# Designing a minibinder for cytochrome c-555

The target is cytochrome c-555 from Roseovarius.

Target sequence: MNSIVRKFTSNPFQISMICLALGASFALAHSEIENPTVLKRVHAMEDMEEARLTLSEMAQGLRGFDALSAERARARLIQQSADLPKLFKSPQMDPKTTALQVIWGNWRDFKVKSNKMKKASKGLNVSSVASLRTGLPALENACQACHRAYRQAGQ

Starting binder sequence: GLTEDEAVERFRAQQREIFEEARARGDDVDVDGMSLDEVLAEESEFLDALLRQIREAFHAGDRAALRQMRASFARVDAPYLRALVQLVDALLAA

This is the structural model for those sequences.
């Protein structure tokens, strides 16, 4: 066990994966949320994160490059980014989360950031590791900007 | 200090100013075929819902809920969120 942990922690990208695999946000989101609309929002965010991680891991060499998997991940990001405003239009609340108050208080910006994520996903060339490394910074920046402003689902 | 009604009036004046600045800039927010005016109207509906939540917490004397809302709004530096912080601060001072 300690040797496996040391092996993973000697690679900073593997430390990131271990932290994400141990992250509480997935468990908290599923165990505390009963509203079906809020659950759809959480699942959409999880699906987008999974797709983003698939592409990021290929670019970093943590996952073998596979063009079909990369294109599926890209397509999922495009679809989910386009759907975010519709998914968040209804002011449905679960008693366990108040994250939507910031989204609704800054709705125009939320739509702009969602559109930027869609555009970055559509513009991403996933035909090779080199093209992923070139295009991923724009996608990562768009995801981070939205998460920094609005990622409060587990609060 | 401001009364509840005065604080709400100040927020509505701020809301109108931010609305008119967005219209004057003409920012393109066309997502799924919505015009800027449609997005701003939708935005106003969400702000009304937030205002109702804030006023409900104030009338219930729920200072902890008001502080939690304030903390959430303060995490992002944006015009409506700054106005909402100022509204909550005025209500906490009342």
């Amino acid at each position: 066990m300690n040797s496996i942990v040391r092996k993973f922690t000697s690679n900073p990208f593997q430390i990131s994966m271990i932290c994400l695999a141990l992250g509480a946000s997935f468990a908290l989101a599923h165990s505390e949320i009963e509203n079906p609309t809020v659950l759809k929002r959480v699942h959409a965010m999880e699906d987008m994160e999974e797709a983003r991680l698939t592409l990021s891991e290929m670019a970093q060499g943590l996952r073998g490059f596979d063009a079909l998997s990369a294109e599926r991940a890209r397509a999922r990001l495009i679809q989910q980014s386009a759907d975010l405003p519709k998914l968040f239009k209804s002011p449905q609340m679960d008693p366990k989360t108040t994250a939507l108050q910031v989204i609704w208080g800054n709705w125009r910006d939320f739509k702009v950031k969602s559109n930027k994520m869609k555009k970055a996903s559509k513009g991403l060339n996933v035909s090779s590791v080199a093209s992923l490394r070139t295009g991923l910074p724009a996608l990562e920046n768009a995801c981070q900007a939205c998460h920094r402003a609005y990622r409060q689902a587990g609060q | 200090g401001l009364t509840e009604d005065e604080a709400v009036e100040r927020f509505r004046a701020q809301q109108r100013e931010i609305f008119e600045e967005a219209r004057a800039r003409g920012d393109d927010v066309d997502v799924d075929g919505m015009s800027l005016d449609e997005v701003l109207a939708e935005e106003s509906e969400f702000l009304d819902a937030l205002l109702r939540q804030i006023r409900e917490a104030f009338h219930a004397g729920d200072r902890a809920a008001l502080r939690q809302m304030r903390a959430s709004f303060a995490r992002v530096d944006a015009p409506y969120l700054r106005a909402l912080v100022q509204l909550v601060d005025a209500l906490l001072a009342a």

All structures and binding outcomes here come from computation, and none has been measured.

## Variant 1: D32S

Is D32S good or bad for binding?

Prediction: Good. In a binder loop, Asp32 grazes target Ala82, whereas Ser32 grazes Lys111. Elsewhere, binder Ser72 gains a hydrogen bond to the backbone of target Val102, and binder Glu43 stops packing against Trp107. Such faint contacts at position 32 do not explain the gain. This variant becomes the parent sequence, on which further changes are made.

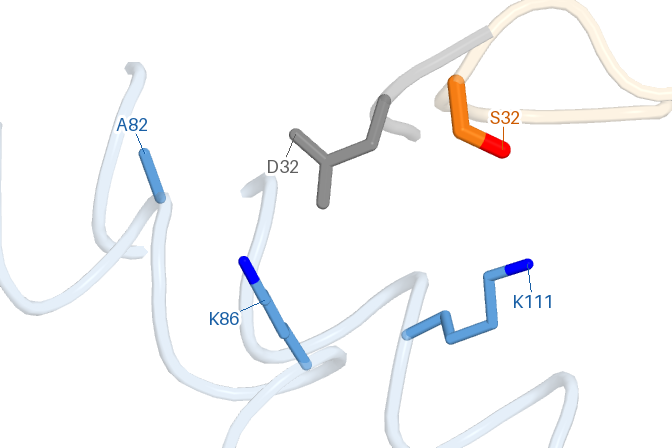
D32S near target Ala82, Lys86 and Lys111, with the old side chain gray, the new one orange and target residues blue. Throughout, dashed lines are the polar contacts of just the one model drawn; the discussion ignores those that don't recur across predictions.

## Variant 2: D27E+F46Q

If we swap in D27E+F46Q, does the binder hold the target any differently?

Prediction: Yes, it holds on better. In the binder's second helix, Gln46 keeps Phe46's packing against target Pro91, Trp104 and Trp107, but trades packing on Lys89 for a hydrogen bond to its backbone. That polar bond may help, though the changes arrive together. In a binder loop, Glu27 only brushes target Arg108, where Asp27 makes a salt bridge. Both changes carry forward.

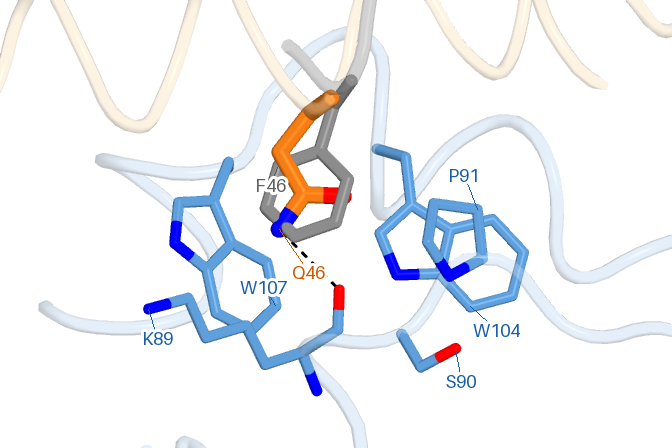
F46Q beside target Lys89, Pro91, Trp104 and Trp107.

## Variant 3: E43N

Does binding survive E43N intact?

Prediction: No, it weakens sharply. Glu43, in the binder's second helix, forms a salt bridge with target Arg108. With the shorter, uncharged asparagine, the binder has no reliable placement, suggesting that charge or reach matters here. The parent sequence stays.

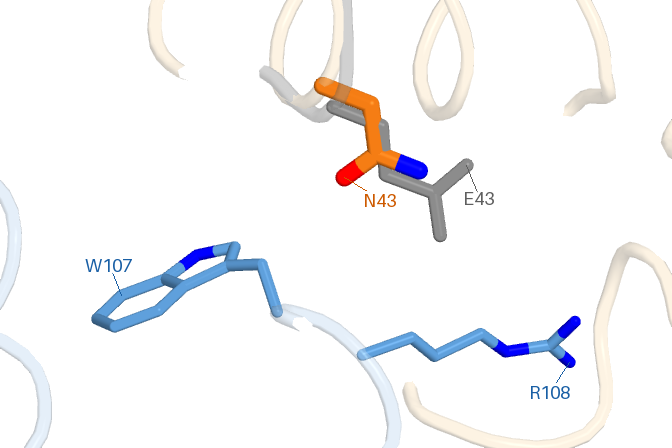
E43N beside target Trp107 and Arg108.

## Variant 4: R75I

Before we order R75I, does it hurt binding?

Prediction: Yes, binding suffers badly. From the binder's third helix, Arg75 hydrogen-bonds to the backbone of target Arg148, Ala149 and Arg151, where a helix ends. Ile75 packs against target Leu100 instead. Its side chain cannot donate hydrogen bonds, which probably accounts for the loss. We keep Arg75.

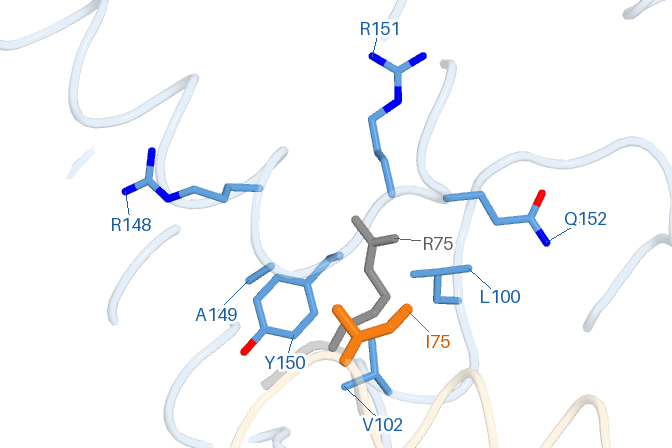
R75I near target Leu100, Arg148, Ala149 and Arg151.

## Variant 5: L81F

Is L81F a good idea or a bad idea for binding?

Prediction: A bad idea; binding drops steeply. Leu81, in the binder's fourth helix, rests against target Val102, Gly105 and Asn106. Phe81 leaves the complex without a dependable arrangement, perhaps because its rigid ring fits poorly there. Leu81 remains.

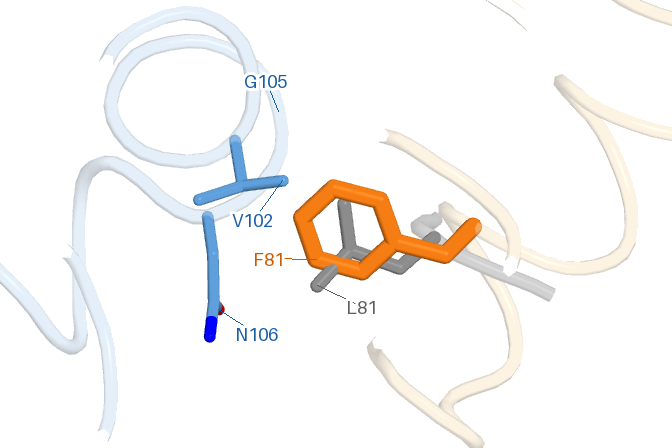
L81F beside target Val102, Gly105 and Asn106.

## Variant 6: L50I+L81M

Will L50I+L81M bind the target worse?

Prediction: Yes, much worse. In the parent sequence, Leu50 of the second helix packs against target Gln101 and Trp104, while Leu81 covers the Gly105 patch. The variant finds no convincing placement. Both replacements are hydrophobic, so shape may be the problem, but neither can be blamed alone. Both are dropped.

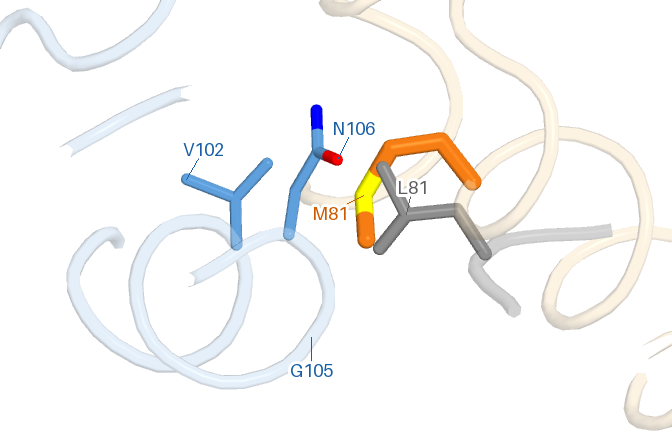
L81M beside target Val102, Gly105 and Asn106.

## Variant 7: E27D

Is E27D good or bad for binding?

Prediction: Neither. Restoring binder Asp27 turns a glancing contact with target Arg108 back into a salt bridge, without evident benefit. This points to F46Q as the useful change in variant 2. The parent sequence keeps Glu27.

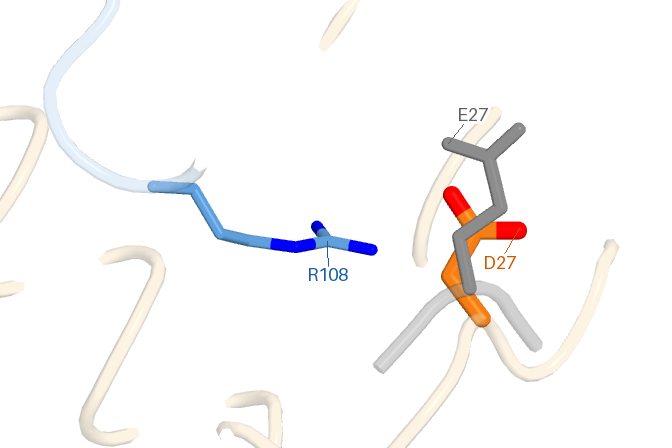
E27D beside target Arg108.

## Variant 8: S32Q+F73Y

With S32Q+F73Y swapped in, does the binder's hold change?

Prediction: Not really; it is about the same. Binder Gln32 packs against target Asn115, where Ser32 only skims Lys111. In the binder's third helix, Tyr73 leans on target Gln101 as Phe73 does. Binder Asp30 switches its salt bridge from target Lys111 to Lys119, so contacts seem to shift more than improve. Neither change is kept.

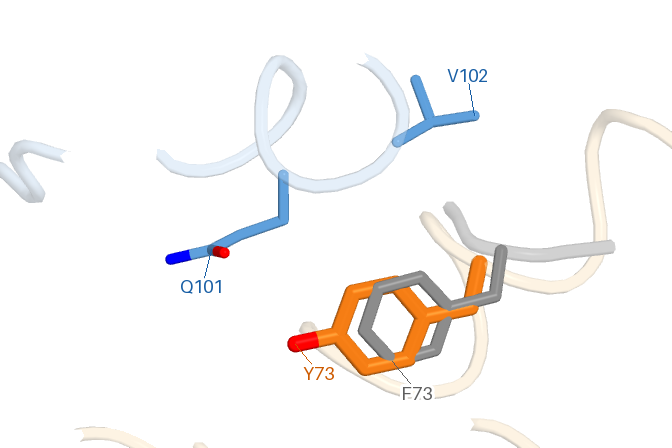
F73Y beside target Gln101 and Val102.

## Variant 9: V31P

Does binding come through V31P intact?

Prediction: Yes, essentially unchanged. Binder Val31 packs against target Asn115, and Pro31 adds Lys111 and Val112. The loop apparently tolerates proline's rigid ring, but binder Arg75 loses its bond to the backbone of target Ala149, possibly offsetting the extra packing. Val31 stays.

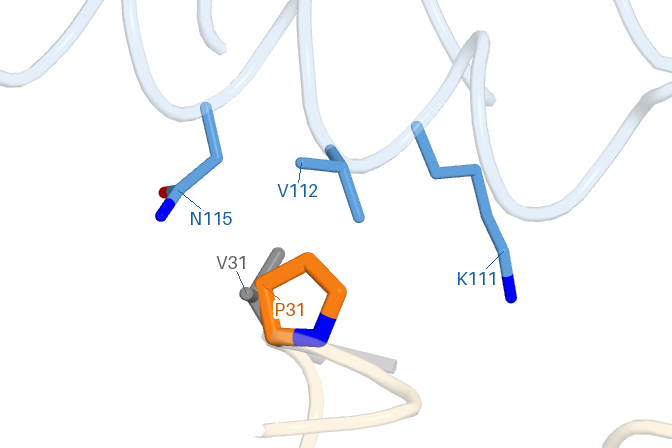
V31P beside target Lys111, Val112 and Asn115.

## Variant 10: R75Y

Before R75Y goes on the order sheet, does it hurt binding?

Prediction: Yes, severely. Binder Tyr75 packs against target Leu100 and Ala149 and retains a hydrogen bond to the Arg148 backbone, but loses arginine's bonds to Ala149 and Arg151. As with isoleucine, packing seems a poor substitute for arginine's positively charged fan of hydrogen-bond donors. The change is discarded.

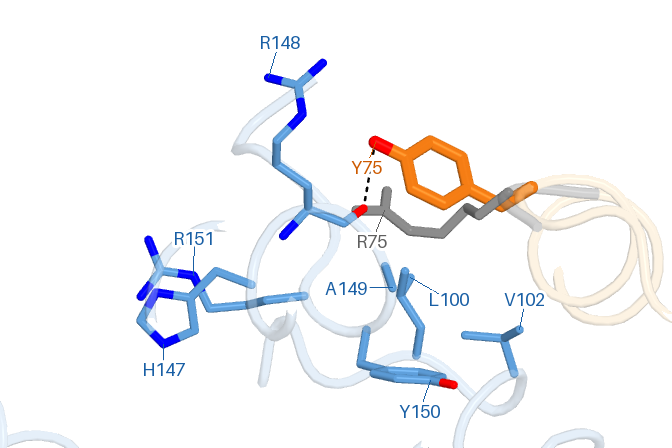
R75Y near target Leu100, Arg148, Ala149 and Arg151.

## Variant 11: L50Y

For binding, is L50Y a good idea or a bad one?

Prediction: A bad one; affinity falls a long way. Binder Leu50 nestles against target Gln101 and Trp104, whereas Tyr50 yields no trustworthy complex. Together with variant 6, this suggests a spot that suits leucine's particular shape. The parent sequence stands.

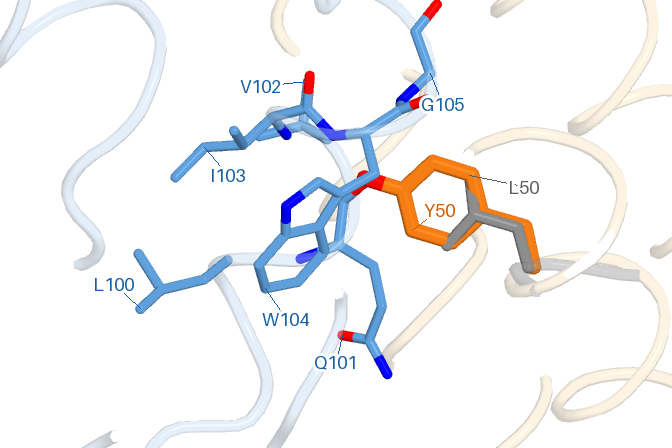
L50Y laid onto the parent sequence's pose, near target Gln101 and Trp104.

## Variant 12: V31T+F73Q

Is V31T+F73Q going to bind worse?

Prediction: Yes, far worse. Binder Val31 and Phe73 pack against target Asn115 and Gln101, respectively. With both made polar, the binder's position becomes uncertain. Since the tolerated Pro31 is nonpolar and Tyr73 retains a ring, lost hydrophobic surface at either site is a plausible cause. Neither change survives.

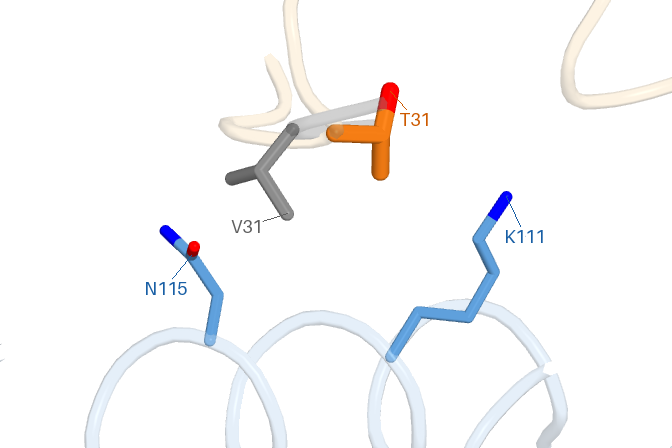
V31T beside target Lys111 and Asn115.

## Variant 13: A22S+M34Q

Is A22S+M34Q good or bad for binding?

Prediction: Good. Ala22, in the binder's first helix, has no lasting target contact, but Ser22 hydrogen-bonds to target Arg108. In the binder loop, Gln34 hydrogen-bonds to target Lys111, which Met34 merely brushes. Both supply oxygen atoms suited to these positive side chains, though their contributions cannot be separated. This is the new parent sequence.

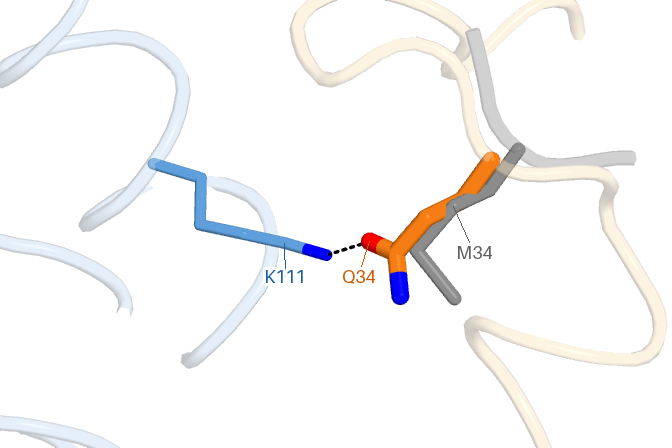
M34Q beside target Lys111.

## Variant 14: E43D+Q46P

Does swapping in E43D+Q46P alter the binder's hold?

Prediction: Yes, it loses much of its hold. Binder Asp43 forms salt bridges with target Arg108 and Lys111 but lacks Glu43's packing on Trp107 and Arg108. Binder Pro46 still meets both tryptophans but loses Gln46's contacts with Pro91 and the Lys89 backbone. The hydrogen bonds from binder Ser22 and Gln34 also vanish. Proline may distort the helix, or aspartate may be too short. Neither is adopted.

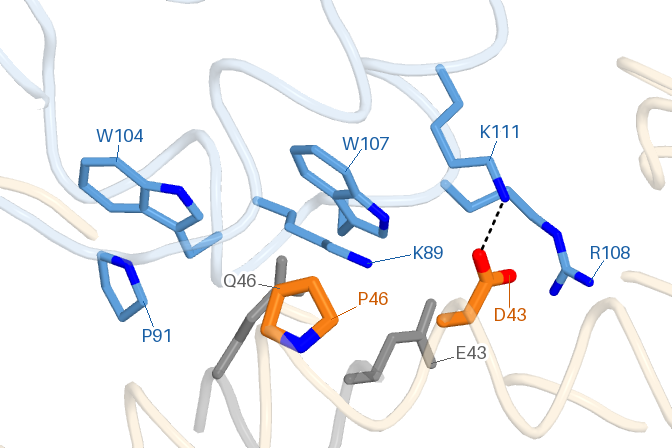
Q46P and E43D near target Lys89, Pro91, Trp104, Trp107, Arg108 and Lys111.

## Variant 15: D28V+V76S

Does binding survive D28V+V76S?

Prediction: Yes, roughly intact. Both sit in binder loops. Neither Asp28 nor Val28 steadily touches the target. Ser76 gives up Val76's packing on target Val102 and Ala149 and just grazes Asn106, suggesting that this packing is dispensable. The parent sequence is retained.

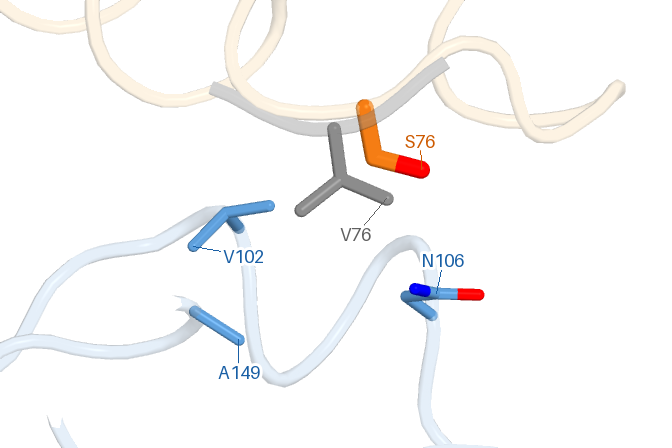
V76S near target Val102, Asn106 and Ala149.

## Variant 16: R75E+Y80W

Before we order R75E+Y80W, will it hurt binding?

Prediction: Yes, greatly. Binder Glu75 has no stable target contact, forfeiting arginine's backbone bonds and its packing on Val102. In the binder's fourth helix, Trp80 lies against target Gly105 as Tyr80 does. Given the other results at position 75, losing arginine is the likelier cause, although Y80W is not tested alone. Both changes are set aside.

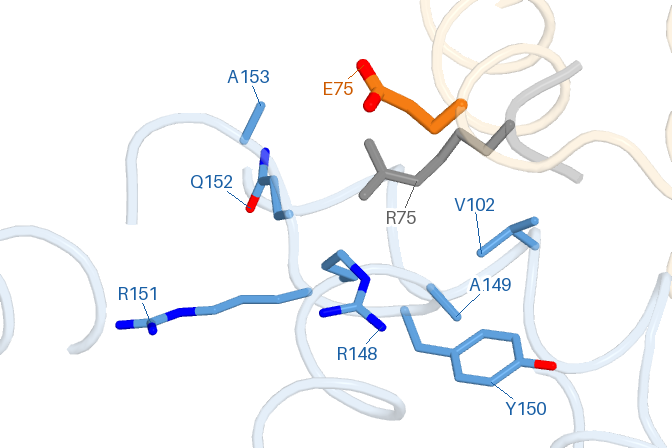
R75E near target Val102, Arg148, Ala149 and Arg151.

## The resulting binder

The best design is variant 13, which carries A22S+D27E+D32S+M34Q+F46Q. It is predicted to bind far better than the starting binder, with a confidently modelled interface.

Final sequence: GLTEDEAVERFRAQQREIFEESRARGEDVDVSGQSLDEVLAEESEQLDALLRQIREAFHAGDRAALRQMRASFARVDAPYLRALVQLVDALLAA

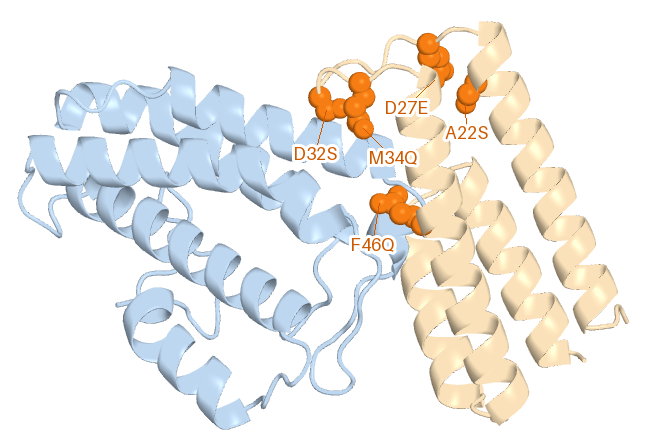
The final complex, with the target pale blue, the binder pale orange and side chains that differ from the start as orange spheres.

## What this target wants

The predictions favor arginine at binder position 75, bonding to the backbone around target Arg148, Ala149 and Arg151. They favor leucines at 50 and 81, fitted against the target helix that bears Gln101, Trp104 and Gly105, with an aromatic ring at 73. Glutamine at 46 appears useful because it packs against the target's tryptophans while bonding to the Lys89 backbone.

Around target Arg108 and Lys111, the predictions favor binder Glu43, supported by the polar pair Ser22 and Gln34. Binder positions 27, 28 and 76 look more forgiving, and position 31 accepts valine or proline.

The changes to avoid, by these predictions, are replacing Arg75, putting aromatic rings at 50 or 81, shortening Glu43 to asparagine, making both 31 and 73 polar, and combining Ile50 with Met81 or Asp43 with Pro46.